# Designing a minibinder against a Sulfurifustis variabilis phosphodiesterase

This site posed a mixed chemical problem: hydrophobic side chains lay among charged ones, beside a loop with backbone groups available for hydrogen bonding. A binder had to cover the greasy parts without leaving polar groups stranded. The target was the 2′,3′-cyclic phosphodiesterase of Sulfurifustis variabilis, possibly just one domain of it, and the binder was a helical design of 68 residues.

Target sequence: MVSSRLQAPVVENRYSLWLMPPAPVRGRFADLIAHLSERLGTPRFEPHLTLSGGVFASPADPLARVADLAARHPPVPVRLTHAEYTDAYFRCLYVRAALTPTLHALQCAAAEALGQQPDRDFMPHLSLVYGRLGPERKEHILDAIGRRFDLDFLADRLALYAPEGEPAAWRPVAEFVLSGSP

Starting binder: MRREEVRRRLRREVRELYERRRGEPVDFLLAIAGIHLFAVLDDDDPDEEEFRRAVRRARRAIERARAA

Backbone model:
């Protein structure tokens, strides 16, 4: 007795919803990340601020949910402030963004769209390096590149990623324009 | 050694630029130059091509930062 009607592939419904920097800022950070990756042997990844991530996707239709989210929100001002680091692999070396009411509201709406509760400890940031590096090495990197970014931009795109495997293998599922009315 | 003197001089020039720019935001070209300077400093035995490329990148970025 075998039911072969359920031979759908195993789908890992892991999605991460990102707020993307616009051109030319996106390219500048992509270059910086690429040079750091080459120097350190760490993975490359696209520059972004994570709004919501999880070990599962919403039960139904994440693309439609994110499209609706993007249609209802205008572009978001982002202020990158300064670089920090921790011992966590995905917070190895990064630039903090100011937690403004507008960015916080988008983060909450993003979590809701994906069927998750907003992260109460939301700390918006743009990563430069993923990995495990000693603090002395991180300090040398910051001495080399600088610590204060103080860079403002208007983020106008969301990206839905399937973060499977190594970060360099992460694939975009879709991008959406933030087209809501202010 | 000649490589060691080049390393020392470039490190000093980059440090002086950052000191002059105290309180100013990161310059992406200077940051990329700094990454390549530290690649040269951290690598005990870089090949000659990598060393020369890193030096050229660092000098170009320093020049652009001074002109800005």

All structures and binding effects here were computed, not measured, and may be mistaken. Every mutation was made in the binder, starting from the current lead, the best design up to that point.

## Step 1: I32→V

Binder I32, in helix 2, rested against target H35. In silico, the I32→V variant's affinity was on par with the current lead, which stayed in place. Valine kept the same contact, so the extra carbon of isoleucine probably contributed little.

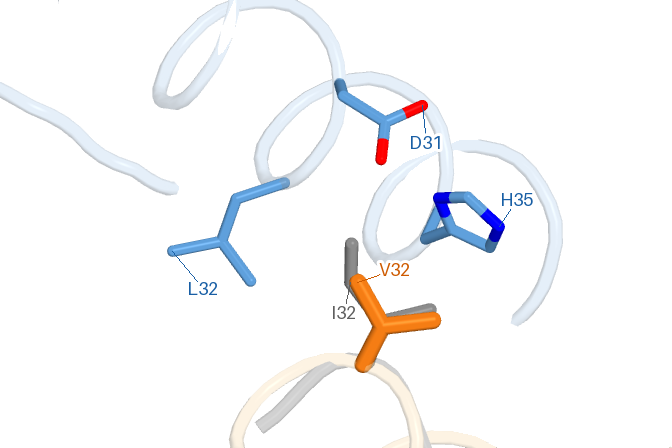
I32→V near target D31, L32 and H35, with the old side chain gray, the new one orange and target residues blue. Only one of the repeated predictions is pictured each time, with dashes for its possible hydrogen bonds; the discussion ignores those that don't recur across predictions.

## Step 2: I32→Y

The same isoleucine, lying on target H35, became tyrosine. The predicted verdict on I32→Y was reduced binding, and it was dropped. The tyrosine hydrogen-bonded to the backbone of target R28 and touched D31, L32 and H35, but other binder residues lost contact with target I145, G146 and F149. The bulky ring may have disturbed the neighboring fit.

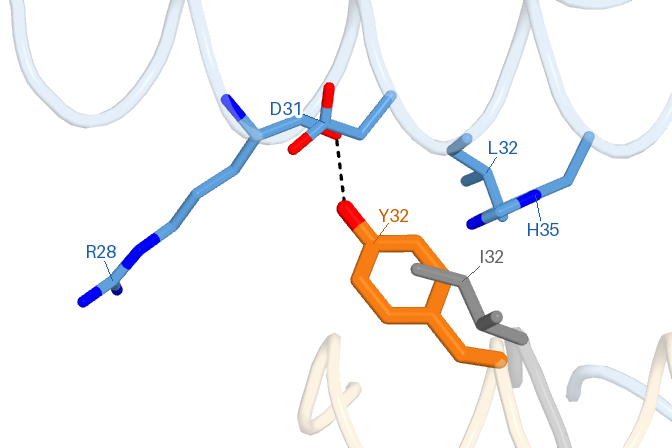
I32→Y with target R28, D31, L32 and H35.

## Step 3: F28→L

Binder F28, in helix 2, sat among target R28, F29, L32, F149 and L151. Introducing F28→L gave a decline in predicted binding, so phenylalanine stayed. Leucine no longer reached target L32 or L151, suggesting that this largely hydrophobic patch suited a broad ring better.

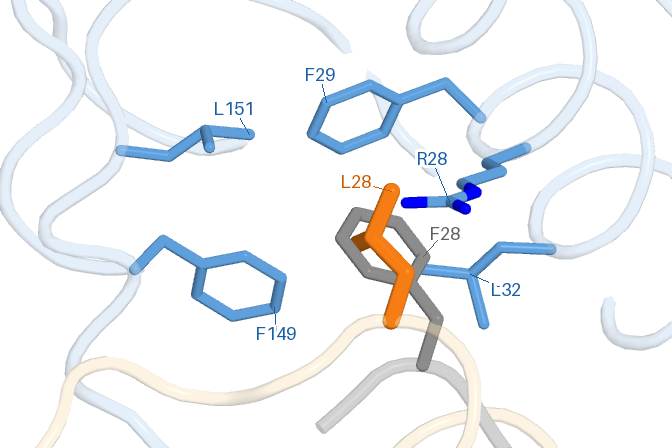
F28→L with target R28, F29, L32, F149 and L151.

## Step 4: E24→D

Binder E24, in the loop before helix 2, only grazed target R148. In silico, the E24→D variant's affinity fell far below the current lead's, and it was discarded. No reliable bound arrangement emerged. So faint a contact did not explain the loss, though the shorter side chain might have altered the loop's shape.

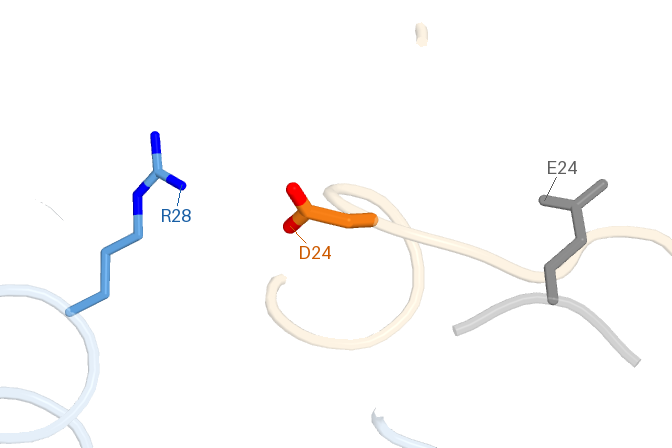
E24→D overlaid on the earlier design's pose, with target R28.

## Step 5: D42→P

Binder D42, in helix 2, had no consistent contact with the target. The computed verdict on D42→P was sharply reduced binding, and aspartate was kept. This variant could not be placed with confidence either. Proline lacks the backbone NH used in helical hydrogen bonds, so it may have distorted the helix.

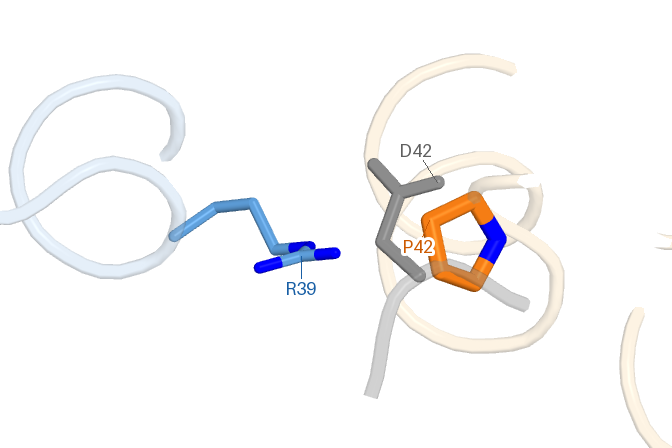
D42→P with target R39.

## Step 6: F38→N

Binder F38, in helix 2, lay against target H140, D143 and A144. Introducing F38→N brought a steep decline in predicted binding, leaving the current lead unchanged. The modelled complex was again uncertain. Asparagine was perhaps too short to replace the ring's contacts with that target helix.

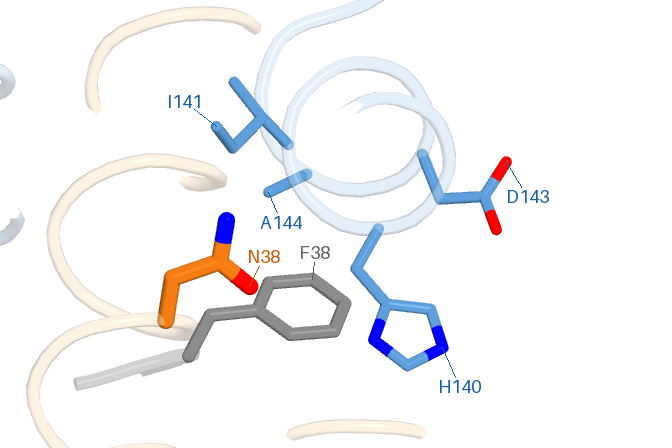
F38→N overlaid on the earlier design's pose, with target H140, I141, D143 and A144.

## Step 7: Y18→H

Binder Y18, in helix 1, hydrogen-bonded to the backbone of target A144 and touched A144 and G146. In silico, the Y18→H variant's affinity improved, and it became the current lead.

Histidine bonded to the backbone of both A144 and G146 while nestling against I145 and G146. Its compact, polar ring probably suited the spot where the target's helix gave way to a loop. Binder V26 also switched its backbone hydrogen bond from target R148 to F149.

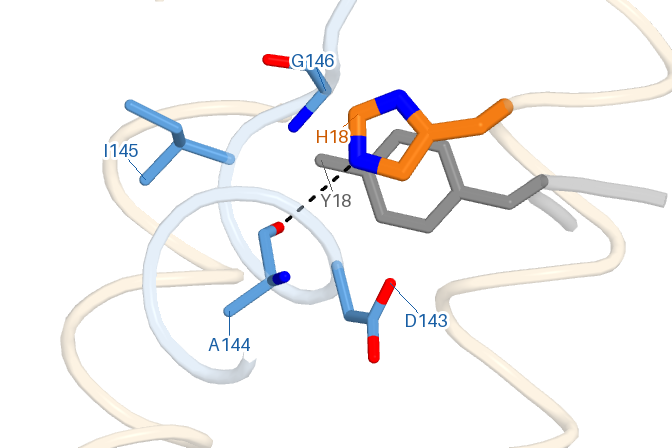
Y18→H with target D143, A144, I145 and G146.

## Step 8: V26→T

Binder V26, early in helix 2, leaned on target F149 and shared a backbone-to-backbone hydrogen bond with it. The predicted verdict on V26→T was improved binding, and the mutation was carried forward.

Threonine still touched F149, but now bonded to its backbone through the side chain. A hydroxyl on a valine-sized residue likely suited this exposed backbone, even though binder A31 and I35 lost contact with target I145.

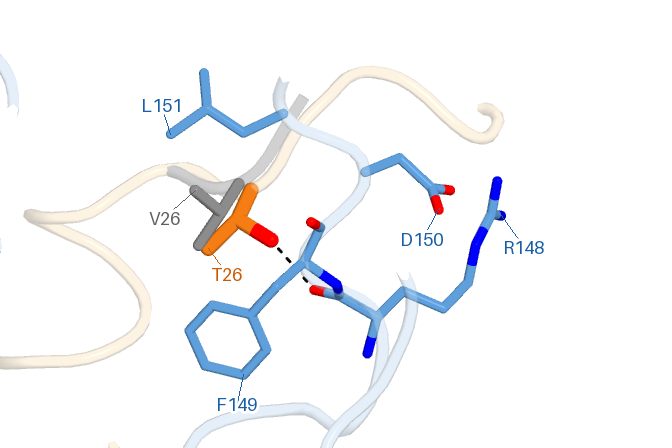
V26→T with target R148, F149, D150 and L151.

## Step 9: V14→T/F38→L/A39→S

Binder V14, in helix 1, brushed target A144. In helix 2, F38 now contacted target R39, L40, H140 and I141, and A39 met target R39. Introducing V14→T/F38→L/A39→S produced a large decline in predicted binding, and the set was dropped.

T14 remained peripheral and S39 hardly reached target R39. L38 lost target L40 but gained A144 and a hydrogen bond from its backbone to R39, while binder D43 formed a salt bridge with that arginine. These contacts did not account for the drop, and no single mutation could be blamed.

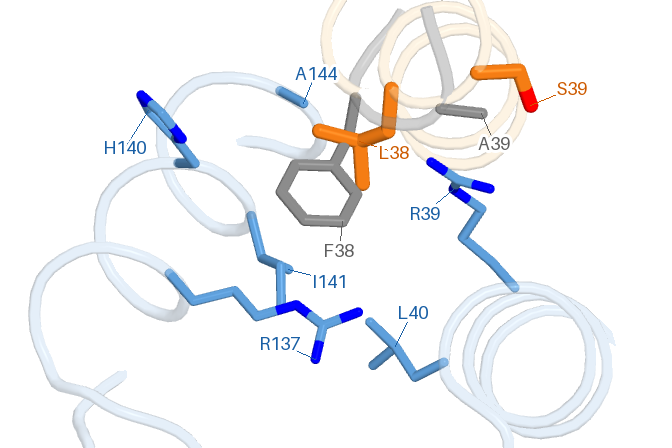
F38→L/A39→S with target R39, L40, R137, H140, I141 and A144.

## Step 10: F38→H

Binder F38, still against target R39, L40, H140 and I141, was changed alone. In silico, the F38→H variant's affinity declined relative to the current lead, so it was not kept. Histidine hydrogen-bonded to target R39 and stayed on H140 and I141, but lost L40. In this pose, the new bond apparently did not repay the lost packing.

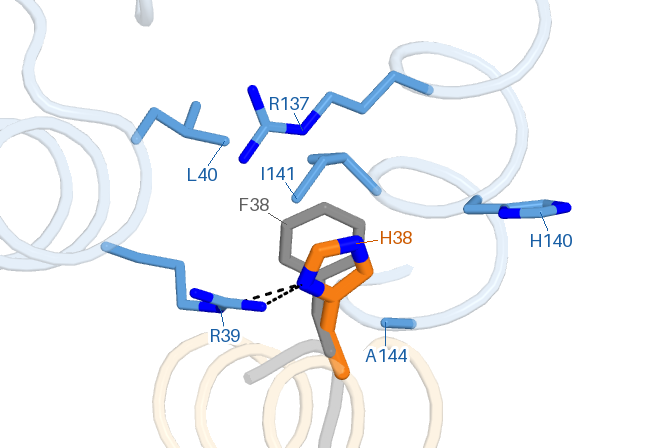
F38→H with target R39, L40, R137, H140, I141 and A144.

## Step 11: L10→F/V14→T/F38→Q

In binder helix 1, L10 had no regular target partner and V14 skimmed target A144. Binder F38 covered target R39, L40, H140 and I141. The computed verdict on L10→F/V14→T/F38→Q was improved binding, making this the current lead.

The binder shifted on the target. F10 lightly touched target D143 and A144, T14 grazed D143, and Q38 lay against H140 alone. Meanwhile, binder R7 gained a hydrogen bond to target H140 and binder R11 reached D143, although binder F28 lost target L151. The gain may have come from this closer engagement of helix 1, but it could not be assigned to any one mutation.

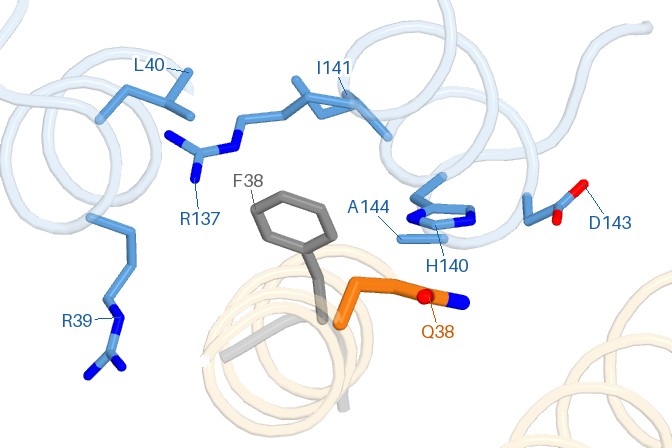
F38→Q with target R39, L40, R137, H140, I141, D143 and A144.

## Step 12: P25→E

Binder P25, at the start of helix 2, rested on target R28. Introducing P25→E caused a large drop in predicted binding, so proline remained. Glutamate touched R28 without forming a salt bridge. Farther away, binder R7 lost target H140 and binder R11 lost its salt bridge to D143. Proline's rigidity may have helped hold the two helices in position.

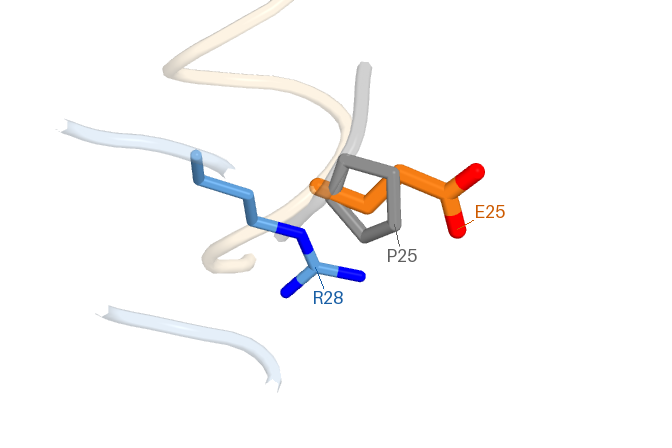
P25→E with target R28.

## Step 13: R22→Y

Binder R22, in the loop, hydrogen-bonded to the backbone of target I145 and R148 and lay along F149, D150 and L151. In silico, the R22→Y variant's affinity dropped far below the current lead's, and it was set aside. Tyrosine kept only the I145 bond and the F149 contact. It probably could not match arginine's flexible reach and multiple hydrogen-bond donors.

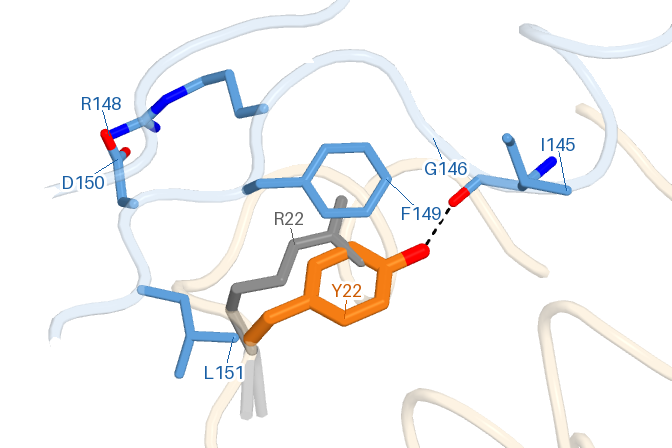
R22→Y with target I145, G146, R148, F149, D150 and L151.

## Step 14: R22→V

The same arginine, bridging the backbone of target I145 and R148, became valine. The predicted verdict on R22→V was greatly reduced binding, and arginine stayed. Valine made no lasting target contact, and binder H18 lost its bond to target A144. Both replacements thus pointed to a need for length and hydrogen bonding here.

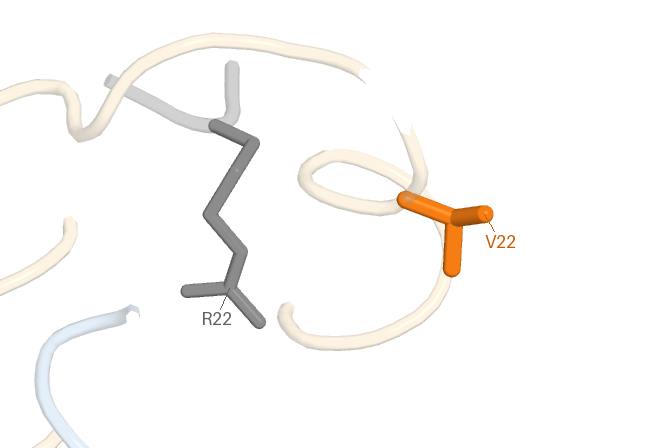
R22→V with the old binder overlaid on the new pose and no target residue near enough to draw.

## Step 15: R7→Q/P25→D/D42→N

Binder R7 and D42, from helices 1 and 2, both touched and hydrogen-bonded to target H140, while binder P25 sat on target R28. Introducing R7→Q/P25→D/D42→N led to a major decline in predicted binding, and the set was rejected.

The pose moved, none of the new residues held a target contact, and binder R11 lost its salt bridge to target D143. Losing both bonds to H140 was a plausible cause, but so was losing the proline, whose replacement alone had been costly in step 12.

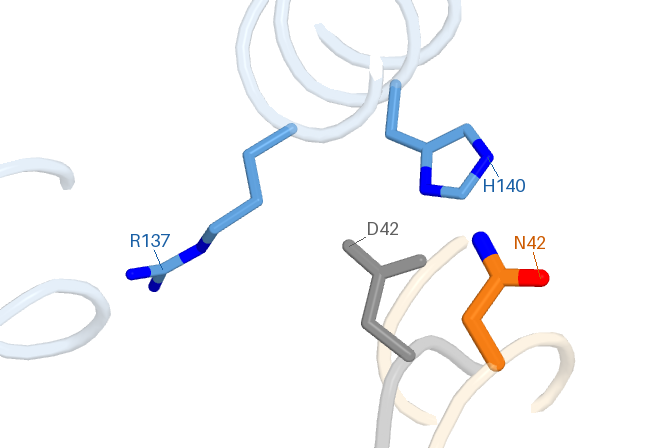
D42→N with target R137 and H140.

## What this target wants from a binder

The best design came from step 11 and carried L10→F/V14→T/Y18→H/V26→T/F38→Q. It was predicted to bind far better than the start, with a confidently modelled interface.

Final binder: MRREEVRRRFRRETRELHERRRGEPTDFLLAIAGIHLQAVLDDDDPDEEEFRRAVRRARRAIERARAA

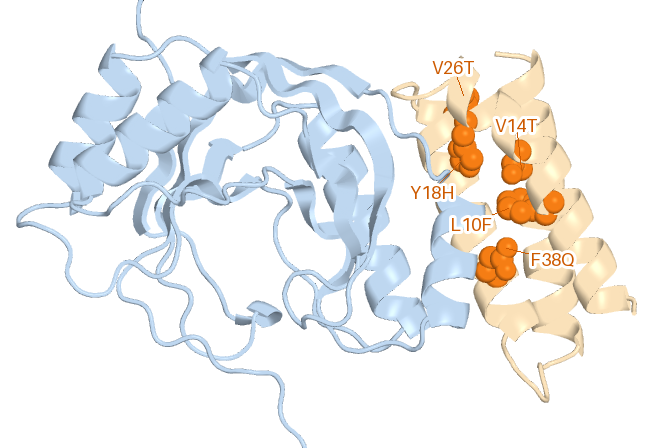
The final complex, with the target pale blue, the binder pale orange and side chains that differ from the start as orange spheres.

The predictions favored polar side chains along the target backbone from A144 to F149: a compact histidine at binder position 18 and a long arginine at 22. Threonine at 26 also helped when introduced, although its contact did not persist in the final model.

For packing, they favored an aromatic ring at binder 28 against target R28 and F29, and a modest branched residue, isoleucine or valine, at 32 beside target H35. Binder A31 and I35 covered target I145, but were never varied.

Around the edges, binder R7 and D42 hydrogen-bonded to target H140. Binder R11, E19 and E50 formed salt bridges with target D143, R148 and R39, respectively. None of these interactions was tested in isolation. Position 38 appeared to depend on context: phenylalanine beat asparagine and histidine as single changes, while glutamine was favored alongside F10 and T14 in a shifted pose.

The predictions argued against tyrosine at binder 32, leucine at 28, shortening E24, replacing R22 or P25, and putting proline at 42. Several disfavored variants gained a hydrogen bond or salt bridge, so a new contact had to be weighed against what the rest of the interface gave up.